The target is a DUF4926 domain-containing protein from Williamsia sp. Leaf354, possibly one domain of a longer chain.

Target sequence: MRDRIAEHDTVRLTAGIEKLGIPAGSLAVVLAIYTSPREGYEVEVVDDTGETLFQGVVGRGDLEIVKRSSPNG

The binder is an antibody Fv, numbered sequentially along each chain. Starting sequences: VH: QVQLQQSGAELVRPGTSVKVSCKASGYSVSSFVAEWIKQRPGQGLEWIGVIAMNRGKTNYNEKFRVKATLTADKSSSTAYMQLSSLTSDDSAVYFCARGTFDYWGQGTLVTVSA VL: DIVMTQAAPSVPVTPGESVSISCRSSKSLVLSNGYSQLFWFLQRPGQSPQVLIYRASDRYSGVPDRFSGSGSGTAFTLRISRVEAEDVGVYYCMQDSSKEVTFGSGTRLEIK

Predicted structure:
């Protein structure tokens, strides 16, 4: 029972995206959450200047919560 | 909703170049990452490479490093693939897809004919 | 450069029955987070490929539950239960765990 991710949460990737040189731990923002047939998270991965590097759907295990967009989310 | 629209079929001569486009709509121009995939008639899928639009970062399958050049126009949300020094082996359908492979363009048929 | 092998170029099936399609990789597809970065696609005649499974076992949104993926590391299986006519096409596995993306050679599902 991992903490639930909410839209607009700040998260980190738990693994890198090697084809794009994106390291594990990279920051992302949750844009949308899908629940069927399995949980899926559309995320926008950003660099240290806030510029988008990648957007797409990943699983819950791809993400670690960094900052919630609202308490008790 | 995400949509990838590719340019139309090309009939070209050997030794020339061709440029295929892939226009994304339904998501931010800054987040567009385009994958390019080749499929020769009756054959399987080959990954050509990837381009991240916002910085123009590319990574190629070694087989295609000389054949293909990936570029992007951030202002129009469009990725491009140029194929150079065309031969009959380059006759194929070329797909674009976004970086998670969940949305694909309709494919662009390139026919290289003497 | 990871080689993806689908040993069966085609598999025949009777509608309503189940079928399994195998895929092997020359190297482990396990990422630092423990997941295998393995996709399954269906390409129906005249169409673009469509994603069915990511992460070896996660169904993409809208994919019927009769499609299921299993396996990890280097050996993977797509199972299709209660096969329907619309399932006809070529099934590809794909790895996205390294600097280069590679596809298997494809397995054609045929109604017998």
């Amino acid at each position: 029972m991992r903490d639930r991710i909410a839209e607009h949460d700040t998260v980190r990737l738990t693994a890198g995206i090697e084809k794009l040189g994106i390291p594990a731990g990279s920051l992302a923002v949750v844009l949308a959450i899908y629940t069927s047939p399995r949980e899926g998270y559309e995320v926008e991965v950003v660099d240290d200047t806030g510029e988008t590097l990648f957007q797409g759907v990943v699983g819950r295990g791809d993400l670690e919560i960094v900052k919630r967009s609202s308490p008790n989310g | 909703q995400v949509q990838l629209q590719q340019s139309g079929a090309e009939l070209v001569r050997p030794g020339t170049s061709v440029k295929v486009s892939c226009k994304a709509s339904g998501y931010s121009v800054s987040s567009f990452v385009a994958e390019w995939i080749k499929q020769r008639p009756g054959q399987g899928l080959e990954w050509i490479g990837v381009i991240a639009m916002n910085r123009g970062k590319t990574n190629y399958n070694e087989k295609f490093r000389v054949k293909a050049t990936l570029t992007a126009d951030k202002s129009s949300s469009t990725a491009y693939m140029q194929l150079s020094s065309l031969t009959s082996d380059d006759s194929a359908v070329y797909f674009c897809a976004r970086g998670t492979f969940d949305y694909w363009g309709q494919g662009t048929l390139v026919t290289v004919s003497a | 450069d990871i080689v993806m092998t689908q040993a069966a170029p085609s598999v025949p099936v009777t509608p309503g029955e189940s079928v399994s399609i195998s895929c092997r990789s020359s190297k482990s597809l396990v990422l630092s987070n423990g997941y295998s970065q393995l996709f399954w696609f269906l390409q129906r005649p005249g169409q673009s490929p469509q994603v069915l499974i990511y992460r070896a076992s996660d169904r993409y949104s809208g994919v019927p539950d009769r499609f299921s993926g299993s396996g990890s590391g280097t050996a993977f299986t797509l199972r299709i239960s209660r096969v329907e006519a619309e399932d006809v096409g070529v099934y590809y596995c794909m790895q996205d765990s390294s600097k280069e993306v590679t596809f298997g050679s494809g397995t054609r599902l045929e109604i017998k």

The site spans helices, strands and loops. At the outset, the target's Lys19 forms salt bridges with heavy Glu35 and light Asp96, its Leu20 meets heavy Val33 and Val50, and light CDR-L1 lies against its Thr14 and Ala15. All structures and effects here are computed predictions, unverified by measurement.

Each mutant is compared with the incumbent, the best design so far. Binder residues are labelled heavy or light, and their contact partners belong to the target.

How is binding affected by heavy Phe101→Tyr?

Prediction: It isn't, really. In CDR-H3, phenylalanine only grazes Lys19, whereas tyrosine hydrogen-bonds to it. That lysine already has acidic partners, so another polar contact may add little. The incumbent stays.

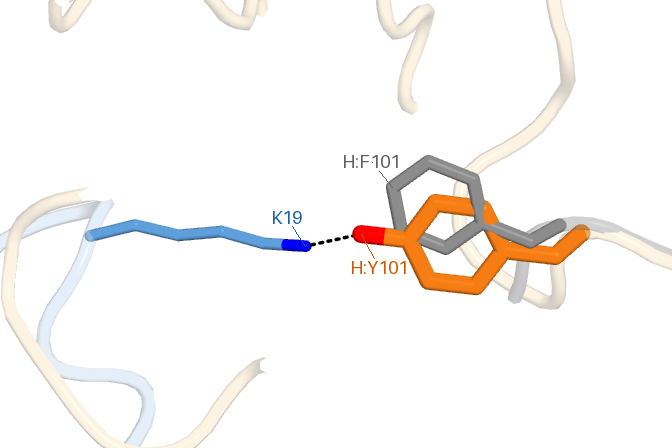
Heavy Phe101→Tyr beside Lys19, with the old side chain gray, the new one orange and the target blue. These views use one predicted model apiece and draw its polar contacts as dashes; the text goes by what most predictions agree on, which may be fewer bonds.

Judge the heavy Tyr27→Asn mutant: does binding drop?

Prediction: No, it holds steady. Neither side chain at this CDR-H1 position keeps a steady contact with the target. Nearby, packing on Gln55 passes from heavy Ser31 to heavy Phe32. Tyrosine remains.

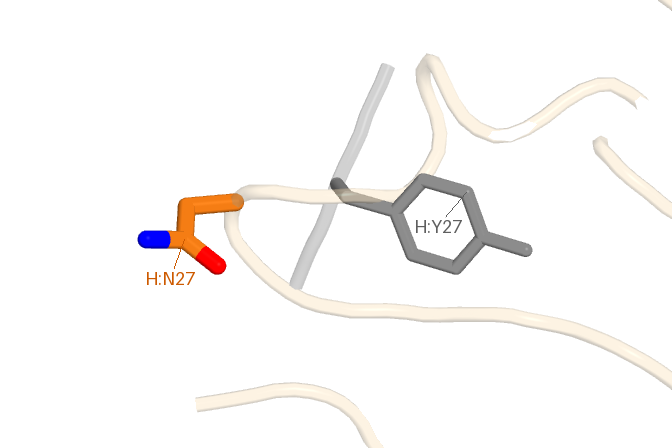
Heavy Tyr27→Asn, with no target residue near enough to draw.

How would light Tyr35→Asn change engagement with the target?

Prediction: It leaves engagement about the same. The CDR-L1 tyrosine rests on Gly61, while the shorter asparagine finds no lasting partner. That packing seems dispensable in this design, but the swap is not kept.

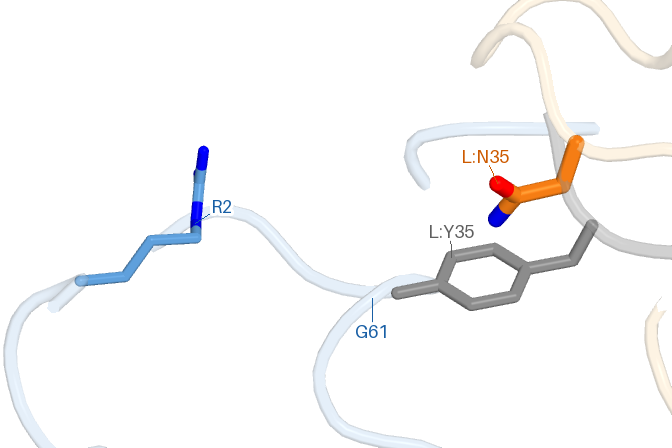
Light Tyr35→Asn near Arg2 and Gly61.

What does heavy Thr100→Asp do to binding?

Prediction: It improves it. Threonine in CDR-H3 merely brushes Val57, whereas aspartate forms a salt bridge with Arg38. Giving that positive side chain an acidic partner plausibly explains the gain. This mutant becomes the incumbent.

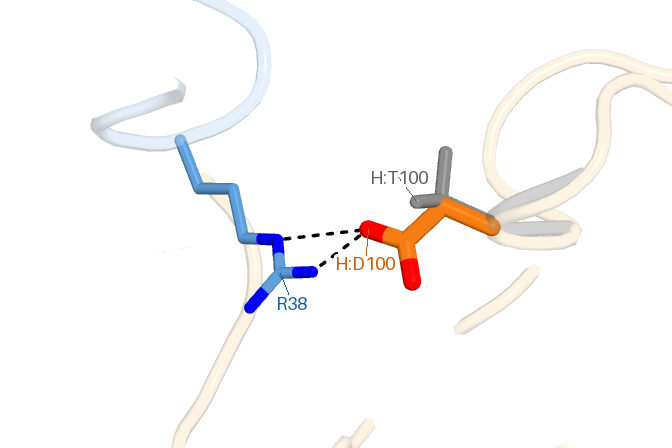
Heavy Thr100→Asp beside Arg38.

Consider light Asp96→Asn: does binding drop?

Prediction: Yes, it drops. The CDR-L3 aspartate packs against Lys19 and forms a salt bridge with it, while asparagine offers just a hydrogen bond. Light Asn33 also loses contact with Ala15 and Gly61. Because the two side chains are so alike in shape, the missing charge is the likely cause. Aspartate stays.

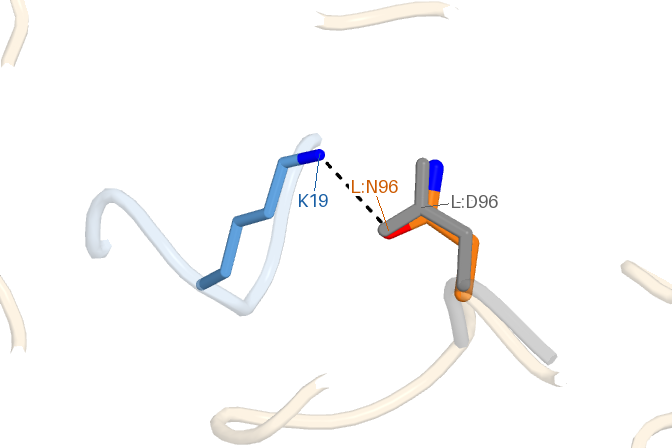
Light Asp96→Asn beside Lys19.

How would heavy Lys57→Phe change engagement?

Prediction: It weakens engagement. In CDR-H2, lysine's hydrogen bond to the Leu20 backbone gives way to ring packing on the same residue. Farther off, contacts with Pro37 and Gly61 disappear, suggesting that the rigid ring may shift how the binder sits. The swap is discarded.

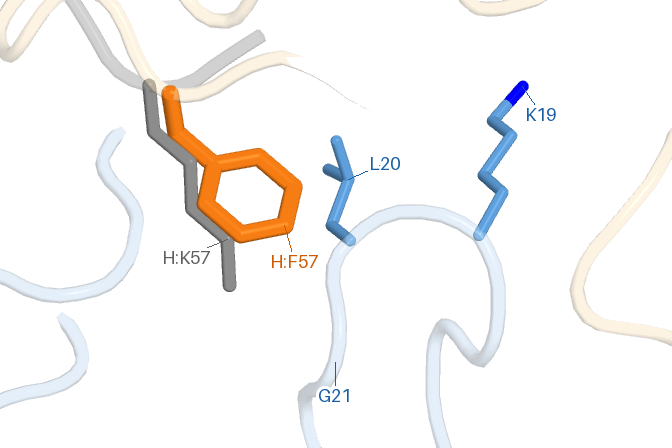
Heavy Lys57→Phe near Lys19, Leu20 and Gly21.

How is binding affected by heavy Asn59→Leu?

Prediction: Very negatively. This CDR-H2 asparagine packs on Lys19 and hydrogen-bonds to its backbone. Leucine is similar in size but cannot supply that bond, which may be the problem. The mutant's pose is too uncertain to read new contacts from, and the incumbent stands.

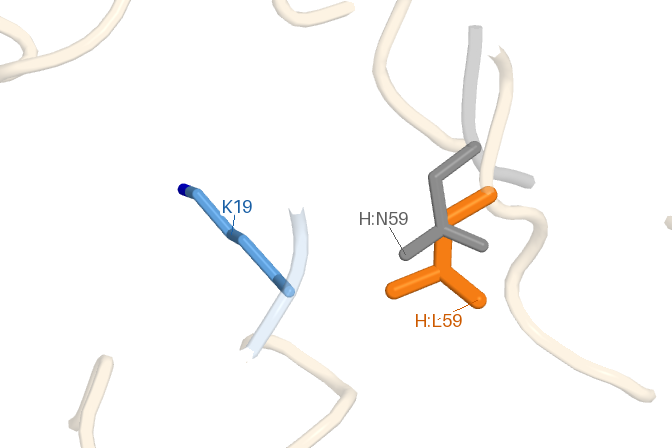
Heavy Asn59→Leu near Lys19.

Judge heavy Asp100→Glu: does binding fall?

Prediction: No, it holds about level. The longer acid gives up the Arg38 salt bridge to pack on Val57 and hydrogen-bond to its backbone, while heavy Gly99 loses its backbone hydrogen bond to Lys19. The new contacts apparently compensate, so this particular salt bridge is not indispensable. Aspartate is retained.

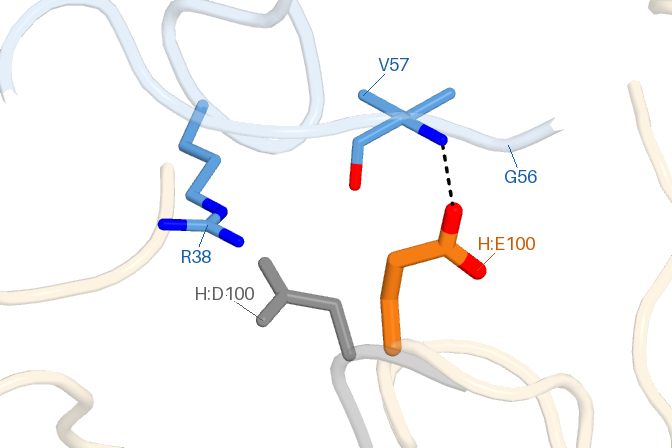
Heavy Asp100→Glu near Arg38, Gly56 and Val57.

How would light Leu31→Asp alter engagement?

Prediction: It weakens it. Both CDR-L1 side chains pack on Ala15, but light Asn33 now slips off that residue. An alanine methyl group offers nothing to repay the cost of stripping water from a carboxylate, which probably favors the nonpolar leucine. Leucine stays.

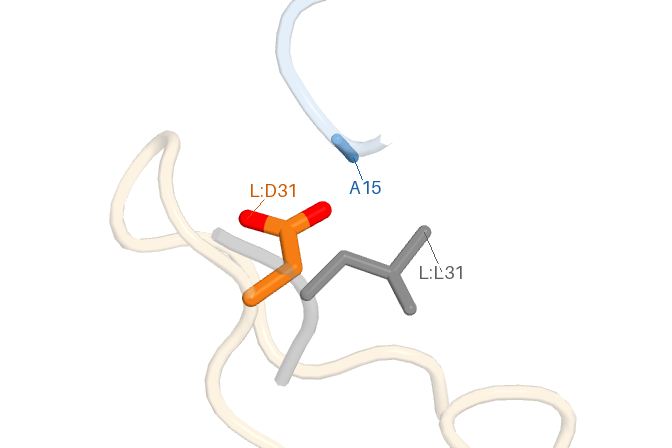
Light Leu31→Asp beside Ala15.

How is binding affected by light Tyr54→Trp, Tyr60→Ala and Val101→Ile together?

Prediction: Hardly at all. Tryptophan at framework position 54 extends the packing from Arg38 to Pro37 as well. Alanine at CDR-L2 position 60 nearly abandons those two residues, and isoleucine in CDR-L3 skims Lys19 as valine does. A gain may cancel a loss, but the effects cannot be separated. None of the swaps is kept.

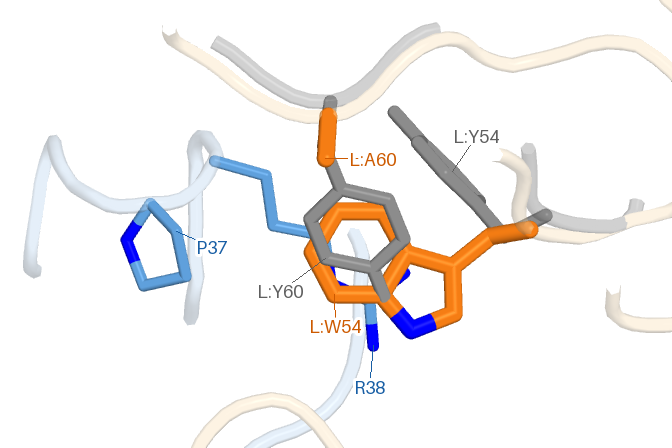
Light Tyr54→Trp and Tyr60→Ala near Pro37 and Arg38.

Judge the mutant combining light Ser32→Met, Tyr60→Lys and Lys99→His: does binding drop?

Prediction: Yes, it drops. Methionine in CDR-L1 trades serine's hydrogen bond to the Thr14 backbone for packing on Ala24. Lysine at 60 keeps Pro37 but leaves Arg38, and histidine in CDR-L3 remains marginal at Glu18 and Lys19. The Arg38 salt bridge moves from heavy Asp100 to heavy Asp102. The lost hydrogen bond and the positive charge near arginine are both suspects, though neither is isolated. The incumbent stands.

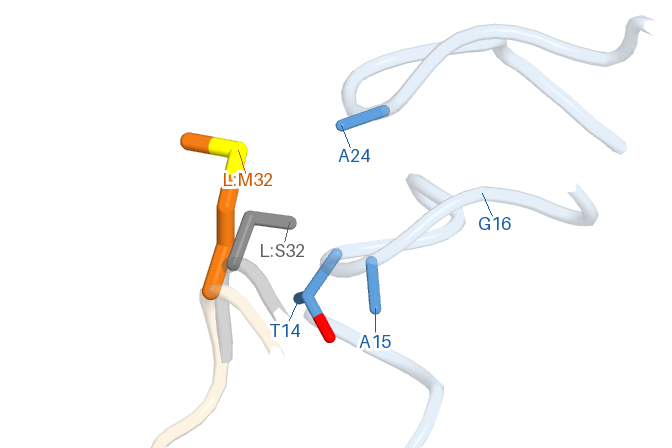
Light Ser32→Met near Thr14, Ala15, Gly16 and Ala24.

How would light Tyr60→Glu change engagement?

Prediction: It leaves engagement essentially unchanged. Tyrosine packs on Pro37 and Arg38, while glutamate keeps Pro37 and forms a salt bridge with Arg38. Heavy Asp100 then exchanges its own salt bridge for a backbone hydrogen bond, so one acid seems simply to replace another. Tyrosine stays.

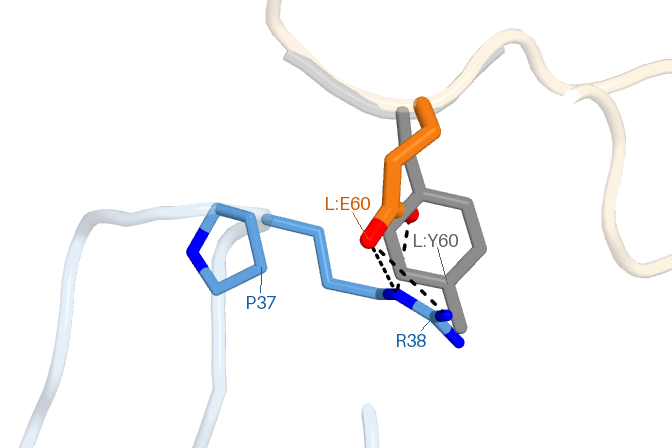
Light Tyr60→Glu beside Pro37 and Arg38.

What does heavy Tyr27→Asp do to binding?

Prediction: Very little. In the incumbent, this tyrosine now reaches the target's Tyr34, and aspartate lets that contact go. Together with the earlier asparagine, this suggests a peripheral position. The swap is not carried forward.

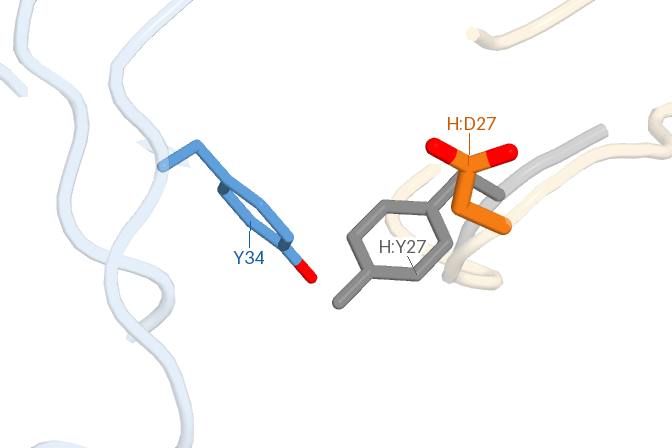
Heavy Tyr27→Asp near the target's Tyr34.

Consider light Tyr60→Leu: does binding drop?

Prediction: No, it climbs sharply. Leucine packs on Pro37 and Arg38, as tyrosine does, but CDR-H3 rearranges its contacts. Heavy Arg98 gains Val57, heavy Asp102 packs on Arg38, and heavy Asp100 trades its Arg38 salt bridge for a backbone hydrogen bond. Heavy Arg55 also loses its salt bridge to Glu51.

A compact nonpolar side chain may fit the proline ring and arginine stalk while leaving room for CDR-H3. Alanine may be too small for this, and lysine and glutamate too polar, although only glutamate is tried alone. The contacts do not fully explain so large a gain. This is the new incumbent.

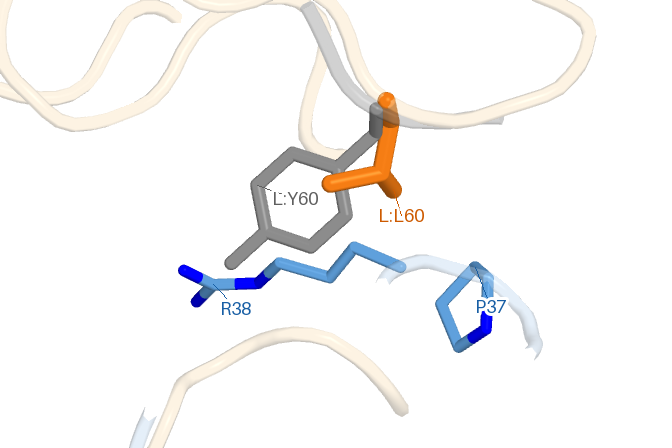
Light Tyr60→Leu beside Pro37 and Arg38.

How would light Leu31→Phe change engagement?

Prediction: It weakens engagement. Phenylalanine still packs on Ala15, but light Asn33 loses that contact, as it does with aspartate here, and heavy Arg98 leaves Val57. Since both an acid and a larger hydrophobe fall short, leucine's shape probably matters along with its nonpolar character. Leucine remains.

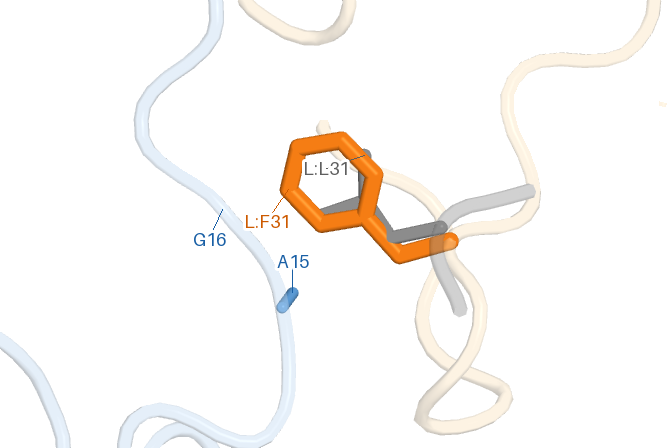
Light Leu31→Phe near Ala15 and Gly16.

How is binding affected by heavy Met53→Ile, heavy Lys57→Leu and light Ser36→Thr together?

Prediction: Positively. Heavy 53 in CDR-H2 and light 36 in CDR-L1 have no steady target contact before or after. At heavy 57, a lysine that by now scarcely reaches Leu20 becomes a leucine packed on Leu53. Heavy Arg55 gains a salt bridge with Asp47, and light Tyr35 gains contacts with the Gly61 backbone and Asp62, while some Thr14 contacts are lost.

Leucine against leucine is an appealing explanation, but phenylalanine's result shows that hydrophobicity alone is insufficient, and the other swaps could reshape their loops. All three enter the incumbent, with no individual credit.

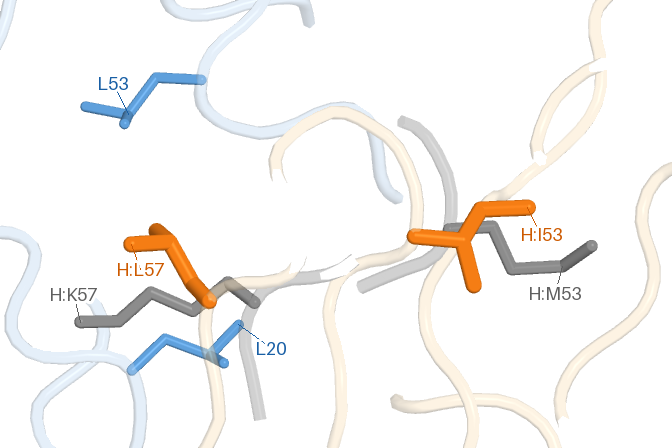
Heavy Lys57→Leu and Met53→Ile, with the target's Leu20 and Leu53.

Judge heavy Asp102→Glu: does binding drop?

Prediction: Yes, it drops. Either CDR-H3 acid packs on Pro37 and Arg38 and forms a salt bridge with the arginine. Elsewhere, heavy Val33 loses Leu20, heavy Gly99 loses its bond to Lys19, and heavy Tyr103 loses Pro37. The extra methylene may nudge the binder out of register, even though heavy Asp100 regains its salt bridge. Aspartate stays.

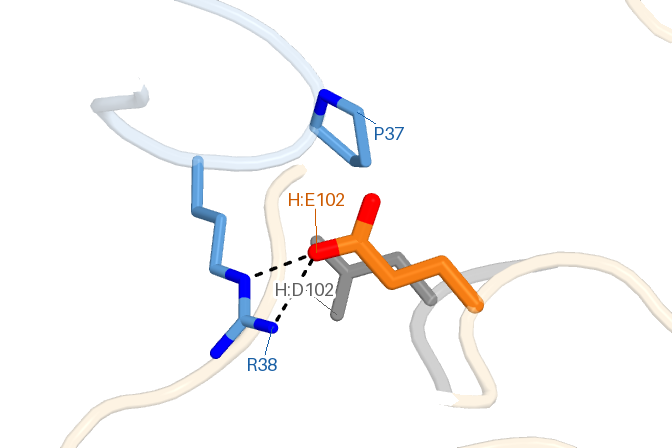
Heavy Asp102→Glu beside Pro37 and Arg38.

How would heavy Phe32→Tyr change engagement?

Prediction: It weakens engagement. Phenylalanine in CDR-H1 grazes Gln55, whereas tyrosine packs on Val57. New contacts appear at Gln55 and Arg38, but heavy Val33 and Ala52 come off Leu20, and heavy Gly99 loses Lys19. Those losses apparently outweigh the gains, and the swap is discarded.

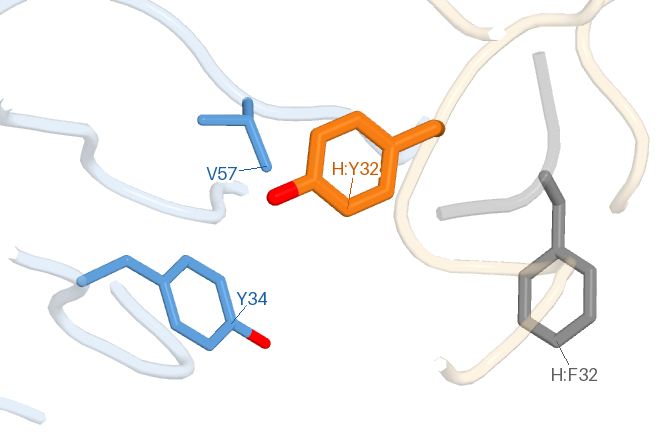
Heavy Phe32→Tyr near the target's Tyr34 and Val57.

The best design overall carries heavy Met53→Ile, Lys57→Leu and Thr100→Asp with light Ser36→Thr and Tyr60→Leu. It is predicted to bind far better than the start, with a confidently modelled interface.

Final sequences: VH: QVQLQQSGAELVRPGTSVKVSCKASGYSVSSFVAEWIKQRPGQGLEWIGVIAINRGLTNYNEKFRVKATLTADKSSSTAYMQLSSLTSDDSAVYFCARGDFDYWGQGTLVTVSA VL: DIVMTQAAPSVPVTPGESVSISCRSSKSLVLSNGYTQLFWFLQRPGQSPQVLIYRASDRLSGVPDRFSGSGSGTAFTLRISRVEAEDVGVYYCMQDSSKEVTFGSGTRLEIK

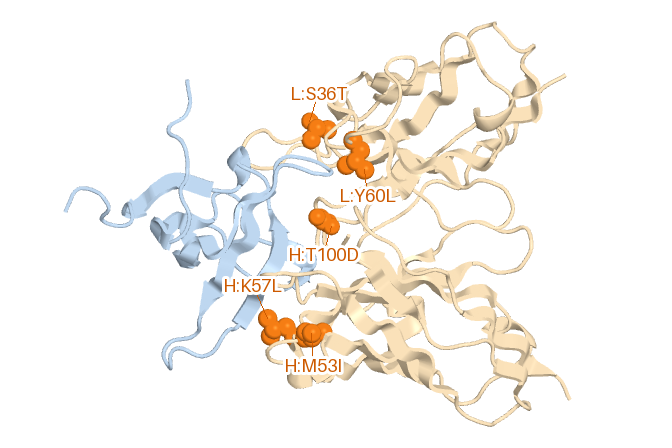
The final complex, with the target pale blue, the binder pale orange and side chains that differ from the start as orange spheres.

The predictions favor a binder that holds both the target's Lys19–Leu20 helix and its Pro37–Arg38 loop. Lys19 wants acids, supplied by heavy Glu35 and light Asp96, and a polar partner for its backbone in heavy Asn59. Leu20 is covered by the small nonpolar heavy Val33, Val50 and Ala52. Pro37 and Arg38 suit a compact hydrophobe at light 60, with an acid at heavy 100 and a short one at heavy 102. Leucine is favored at light 31 against Ala15 and, less certainly, at heavy 57 against Leu53.

The same predictions argue against neutralizing light Asp96, making heavy 59 nonpolar, lengthening heavy Asp102, or placing phenylalanine at heavy 57 or light 31. They also disfavor an acid at light 31 and tyrosine at heavy 32. An added hydrogen bond or salt bridge appears to be worth little when it only replaces another or comes at the expense of packing on Leu20.